# Shaping a minibinder against a ParB/Sulfiredoxin domain protein

Our starting design was a helical minibinder of 72 residues, resting mainly by its fourth helix on a ParB/Sulfiredoxin domain-containing protein from Streptosporangiales. Every structure and outcome here was computed by a model, and none was measured.

The target: MSGDATGTTSHDTDHDPYDQVFVLLGWAWDVALAARAAARYPVTRANVSEIGALGALIRIDDDYAETVDLSRPLLAVPLPEVRTPIVIDGWHRIHKARQTGVTELPVIFLDGDDERACRLMGGGIKRRW

The starting binder: SEVRRELKAAKSADEIRAVFEKFLEKGPEERKDEIIEEVEEMEDSDFGRINLTRDDVYKIFFRVFKEVKRAQ

The two are predicted to dock like this:
Amino acid sequence: MSGDATGTTSHDTDHDPYDQVFVLLGWAWDVALAARAAARYPVTRANVSEIGALGALIRIDDDYAETVDLSRPLLAVPLPEVRTPIVIDGWHRIHKARQTGVTELPVIFLDGDDERACRLMGGGIKRRW
Amino acid sequence: SEVRRELKAAKSADEIRAVFEKFLEKGPEERKDEIIEEVEEMEDSDFGRINLTRDDVYKIFFRVFKEVKRAQ
């Protein structure tokens, strides 16, 4: 078993709900809290190429990605600054889908109130400067 | 500041975690934004020398932040 002792890989978001945090470009979200909120929303489907547009910014553990379950819905949050929702859980599922030719994945979209409730950092003016 | 000095002196992810644990011990909500700002003021190379990205450091911070809040 090869553990990731550091880093922002989604490996941690798939295994430990108490410690799951997703960090990207000065934003951070409590994934465990988001996952609890997700229970109130329907599972829909999303095109991998559209929902995964930020994928170049995400560090992927290729070996871990082979093990993930594509049936577990992604979690995505809206940001007013970005046209598409931001995936905060499921980047290894997106990676596996791309590698195996799967074009759609199940996803749960949280609303803006839920995004703000699970937000740990981001959206401040000085953060951008 | 004392936070930035200790973060710059840290030699591993574990030492980074220990610094955050120390400074969040009392009143983590009151210290949250101050510590985030200190990390923002540091350079990427301050973390790169111990093989961490800035995002790695924020991830460590928020894991500690959540743990301290839960314990209180």
């Amino acid at each position: 078993m090869s553990g990731d002792a550091t880093g922002t890989t989604s490996h941690d978001t798939d295994h430990d709900p108490y410690d799951q945090v997703f960090v990207l470009l000065g934003w951070a979200w409590d994934v465990a809290l988001a996952a609890r909120a997700a229970a109130r929303y329907p599972v829909t489907r999303a095109n991998v190429s559209e929902i995964g547009a930020l994928g170049a910014l995400i560090r992927i553990d290729d070996d871990y990605a082979e093990t993930v379950d594509l049936s577990r819905p992604l979690l995505a949050v809206p940001l007013p600054e970005v046209r598409t929702p931001i995936v905060i859980d499921g980047w290894h599922r997106i990676h596996k889908a791309r590698q195996t030719g799967v074009t759609e994945l199940p996803v749960i979209f949280l609303d803006g109130d839920d995004e703000r409730a699970c937000r740990l950092m981001g959206g401040g003016i000085k953060r951008r400067w | 500041s004392e936070v930035r000095r200790e973060l710059k002196a840290a030699k591993s992810a574990d030492e980074i975690r220990a610094v955050f644990e120390k400074f969040l011990e009392k009143g983590p909500e009151e210290r949250k934004d101050e510590i985030i700002e200190e990390v923002e003021e540091m350079e990427d190379s301050d973390f790169g020398r111990i093989n961490l990205t800035r995002d790695d450091v924020y991830k460590i911070f928020f894991r500690v932040f959540k743990e301290v809040k839960r314990a209180q």

At the centre, the binder's Phe62 lay against the target's Val21, Ala28, Leu120 and Met121, with binder residues Ile36, Asp55, Tyr58 and Lys59 packed nearby. Around them, the binder's Asp56, Lys66 and Glu37 formed salt bridges with the target's Arg59, Asp30 and Lys126, respectively.

Each candidate carried replacements in the binder and was compared with the parent, the best design so far.

## Glu40 to Ala, Phe62 to Leu

With these replacements, predicted affinity held steady, and the parent stayed. The smaller Leu62 kept most of the ring's hydrophobic partners but lost target Ala28. As the binder shifted, its Arg63 paired with target Asp19, perhaps offsetting the lost bridge to target Lys126.

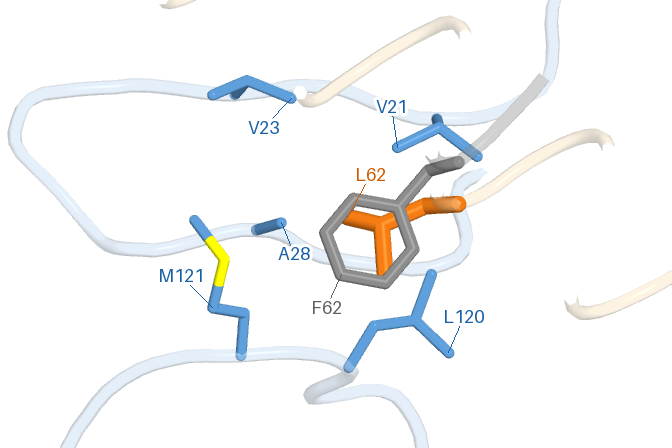
Phe62 to Leu near target Val21, Ala28, Leu120 and Met121, with the old side chain gray, the new orange and target residues blue. Only one of the repeated predictions is pictured each time, with dashes for its possible hydrogen bonds; the text goes by what most predictions agree on, which may be fewer bonds.

## Phe62 to Thr, Lys66 to Arg

Given this pair, the model expected greatly diminished binding, and we kept the parent. No reliable placement emerged. Small, polar threonine may have underfilled the hydrophobic patch, though arginine could also have disturbed the pairing with target Asp30.

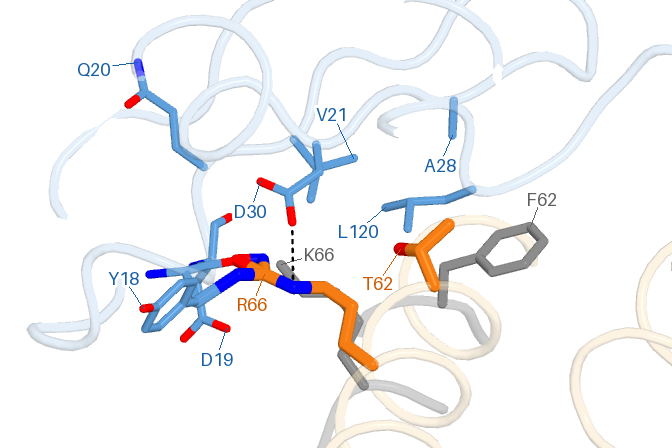
Phe62 to Thr and Lys66 to Arg near target Tyr18, Val21 and Asp30.

## Leu52 to Val, Phe62 to Tyr

Here the binder appeared, in the model, to bind less tightly, so the parent remained. Its position became uncertain. Leu52 had made no steady contact, so one possible explanation was tyrosine's hydroxyl sitting poorly among nonpolar target side chains.

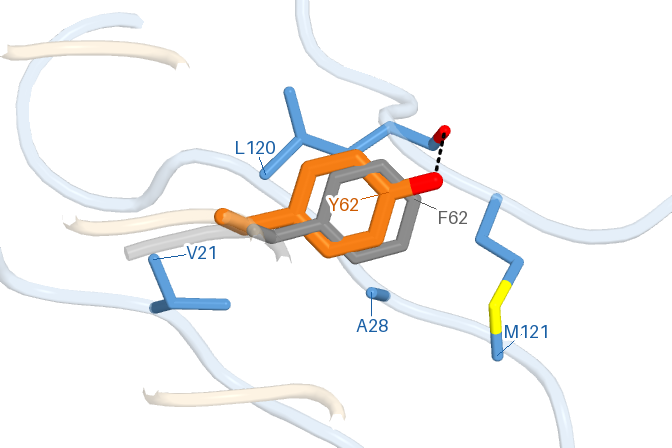
Phe62 to Tyr near target Val21, Ala28, Leu120 and Met121.

## Leu52 to Val, Asp56 to Glu, Arg70 to Leu

Per the model, these replacements probably left recognition intact, and none was adopted. Glu56 only grazed target Arg59, and the bridge to target Lys126 also went, suggesting neither salt bridge was essential. Val52 was tolerated here, strengthening our suspicion of Tyr62.

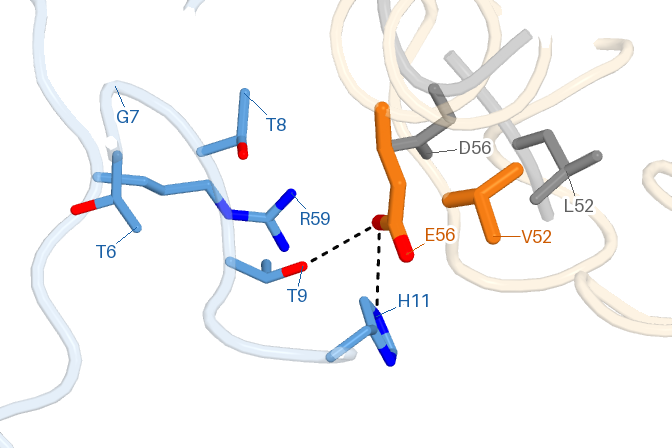
Asp56 to Glu and Leu52 to Val near target Thr9, His11 and Arg59.

## Asp55 to Leu, Asp56 to His, Lys59 to Tyr, Arg63 to His

On these replacements, predicted binding suffered badly, and the parent stood. The model could not settle on an arrangement. Two side chains touching target Val23 had grown bulkier and the charge facing target Arg59 was gone, but we could not separate those effects.

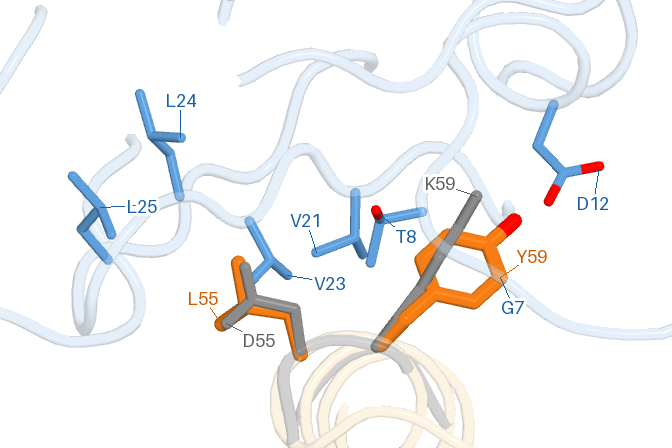
Lys59 to Tyr and Asp55 to Leu, overlaid on the parent's pose near target Val21, Val23 and Leu25.

## Val39 to Ile, Tyr58 to Phe

With this pair introduced, predicted affinity rose, and the candidate became the parent. Phe58 touched target Val23 and Met121 just as tyrosine had, and shedding the hydroxyl plausibly suited those nonpolar neighbours. Ile39 made no steady contact but may have contributed through the binder's fold.

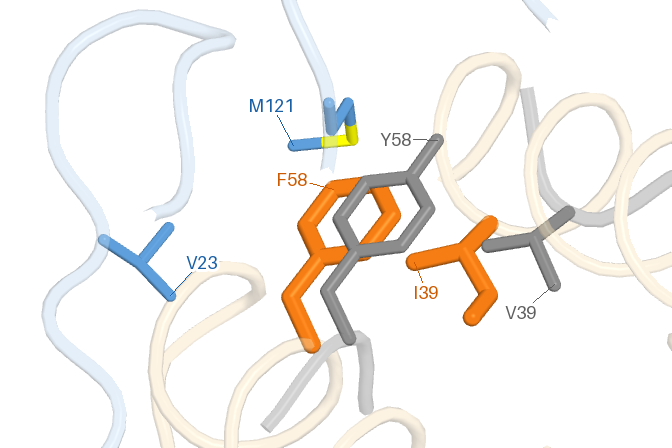
Tyr58 to Phe and Val39 to Ile, with target Val23 and Met121.

## Phe58 to Gln, Arg63 to Val

Given these two, the model expected much weaker binding, and both were dropped. Polar Gln58 lost target Met121, while Val63 settled against target Tyr18 and Gln20. The shifted binder also lost Lys66's hydrogen bond to the backbone of target Tyr18 and Arg70's bridge to target Asp19. The new packing apparently could not compensate.

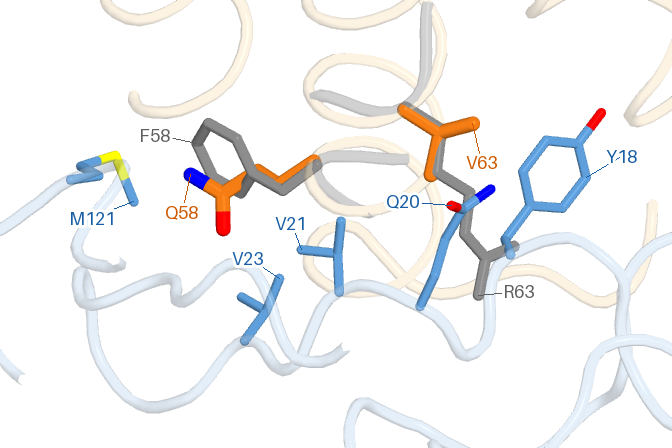
Arg63 to Val and Phe58 to Gln near target Tyr18, Gln20, Val23 and Met121, with the parent overlaid on the new pose.

## Ala13 to Asp, Asp56 to Glu, Phe65 to Trp, Arg70 to Ala

This candidate was predicted to bind about as tightly, leaving the parent in place. Glu56 kept the bridge to target Arg59, and the larger Trp65 reached target Leu120, but Ala70 gave up target Asp19. Gains and losses may have cancelled.

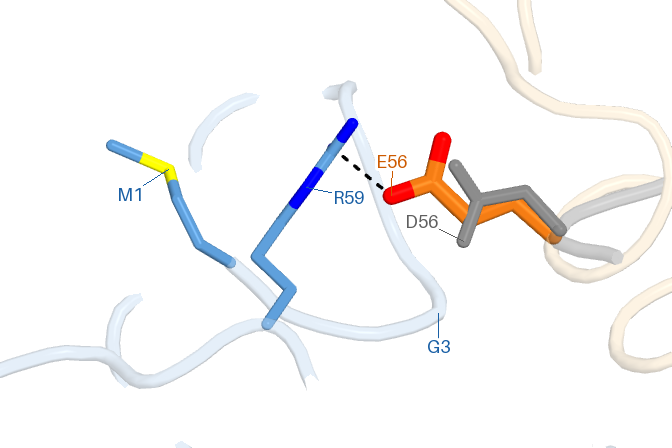
Asp56 to Glu near target Met1, Gly3 and Arg59.

## Glu40 to Pro, Phe62 to His, Arg63 to Ala, Arg70 to His

Per the model, this set probably impaired recognition severely, and it was discarded. No dependable complex formed. Proline could have disrupted the third helix, histidine brought polarity to the hydrophobic centre, and both arginines near target Asp19 were gone.

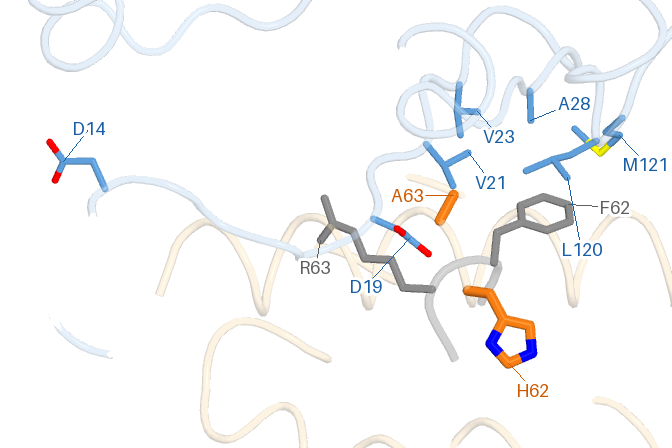
Phe62 to His and Arg63 to Ala near target Asp19, Val21 and Leu120.

## Lys32 to Gln, Ile36 to Ala, Asp55 to Tyr

With this trio, predicted binding suffered heavily, and we retained the parent. The docking was unresolved. Alanine may have been too short to cover target Met121, or tyrosine too large beside target Val23.

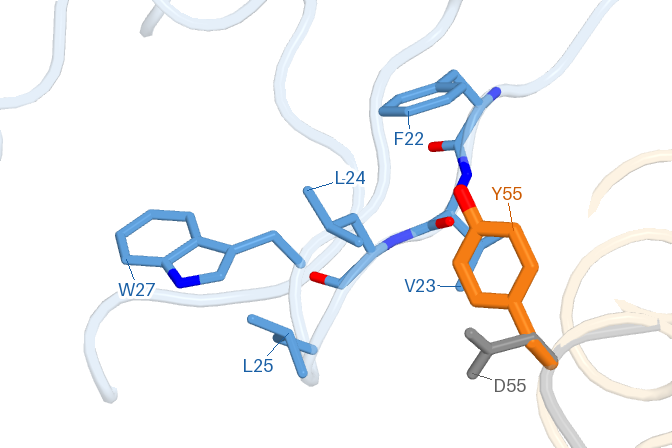
Asp55 to Tyr, overlaid on the parent's pose near target Val23 and Leu25.

## Ala13 to Val, Glu37 to Met, Phe62 to Leu

With these introduced, computed affinity fell sharply, and the parent stayed. The model found no convincing fit. Leu62 had been tolerated earlier, and the other two positions had no steady target contact, so the contacts left this unexplained.

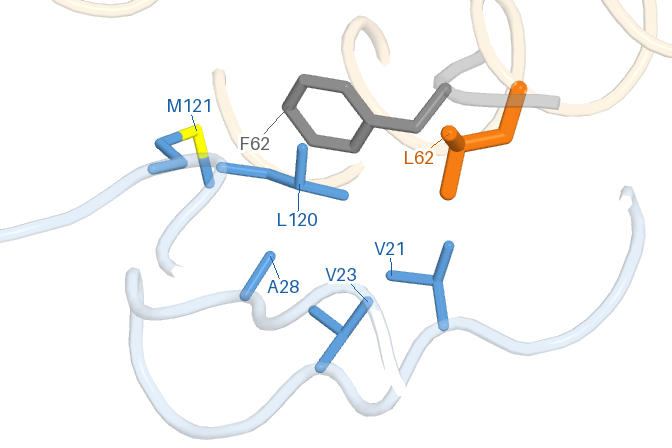
Phe62 to Leu near target Val21, Ala28, Leu120 and Met121.

## Lys26 to Gln, Lys59 to Val, Arg63 to Gln, Glu67 to Arg

Given these replacements, the model expected improved binding, and all were carried forward. Arg67 formed a salt bridge with target Asp19, which the starting design had confronted with a like charge. Val59 kept target Val23 and added target Thr9, and binder Lys32 regained a hydrogen bond to the backbone of target Leu120. The charge reversal was an attractive explanation, but was never tested alone.

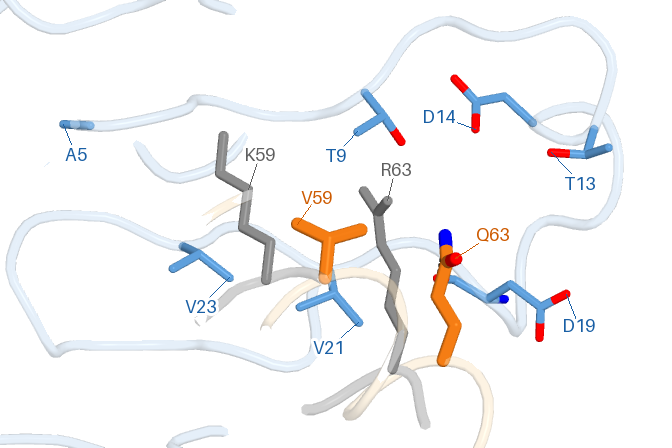
Lys59 to Val and Arg63 to Gln near target Thr9, Asp19, Val21 and Val23.

## Ile36 to Ala, Thr53 to Tyr, Gln63 to Tyr, Arg70 to Phe

In the model, this binder appeared to bind far less tightly, and the parent was kept. It had no trustworthy orientation. The new rings may have crowded the interface, while the side chains that had met target Met121 and Asp19 from positions 36 and 70 were gone.

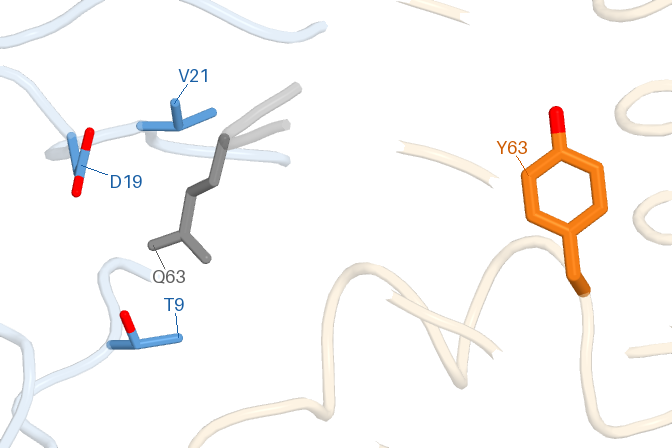
Gln63 to Tyr, overlaid on the parent's pose near target Thr9, Asp19 and Val21.

## Glu37 to Ala, Phe58 to Tyr, Phe62 to His

Per the model, these replacements probably harmed recognition greatly, and none was retained. His62 hydrogen-bonded to target Asp30 and Trp129 but left target Val21, Ala28 and Met121. Tyr58 lost target Val23, and Ala37 lost target Lys126. The polar bonds seemed a poor exchange for hydrophobic packing.

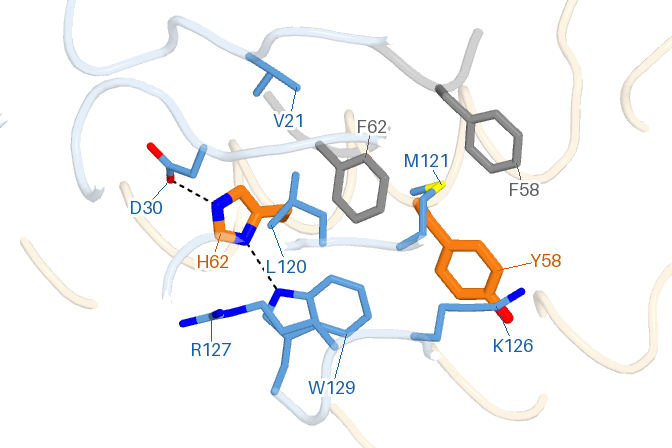
Phe62 to His and Phe58 to Tyr near target Asp30, Met121 and Trp129.

## Val3 to Leu, Ile16 to Val, Glu21 to Arg

On these three, predicted binding improved, giving us a new parent. All lay in the first two helices, without steady target contact before or after. The contacts offered no explanation, though an effect on the fold was possible.

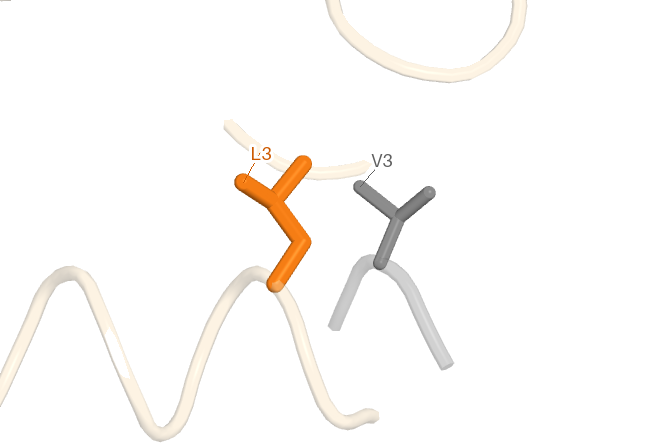
Val3 to Leu, with no target residue close enough to draw.

## Ile36 to Met, Gln63 to Leu

With this pair introduced, predicted affinity fell steeply, and the parent stood. The model could not place the binder with confidence. Flexible methionine may have fitted target Met121 less well, or leucine may have been a poor neighbour for charged target Asp19.

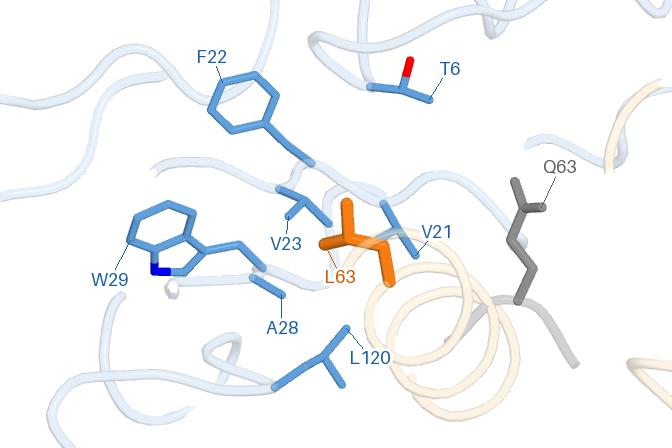
Gln63 to Leu, overlaid on the parent's pose near target Val21, Val23 and Ala28.

## The final design and what the predictions favor

The best design carried Leu3, Val16, Arg21, Gln26, Ile39, Phe58, Val59, Gln63 and Arg67. It was predicted to bind far better than the start, with a confidently modelled interface.

Its sequence: SELRRELKAAKSADEVRAVFRKFLEQGPEERKDEIIEEIEEMEDSDFGRINLTRDDVFVIFFQVFKRVKRAQ

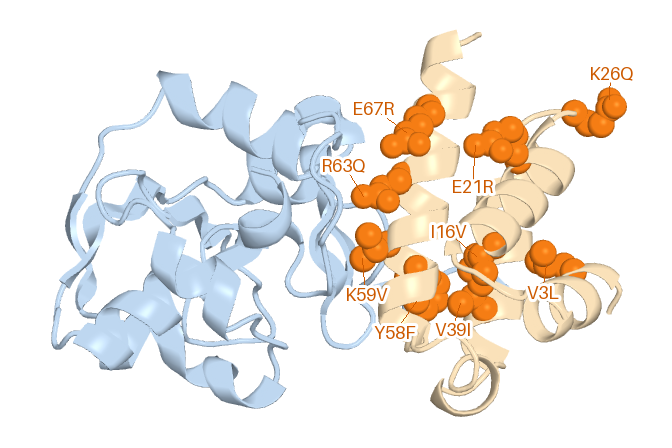
The final complex, with the target pale blue, the binder pale orange and side chains differing from the start as orange spheres.

The predictions favor a nonpolar centre: binder Phe58 and Phe62, flanked by Ile36 and Val59, covering the target's Val21, Val23, Ala28, Leu120 and Met121. At the rim, they favor positive side chains facing target acids, with Lys66 at Asp30 and Arg67 at Asp19. Binder Lys32 and Lys66 also bond to the target's backbone, while the salt bridges from binder positions 37, 56 and 70 seem more dispensable.

They disfavor polar replacements at binder position 62, glutamine at 58, bulkier residues at 55, aromatic or hydrophobic ones at 63, and losing Ile36. Because those replacements always came with others, each warning remains an inference.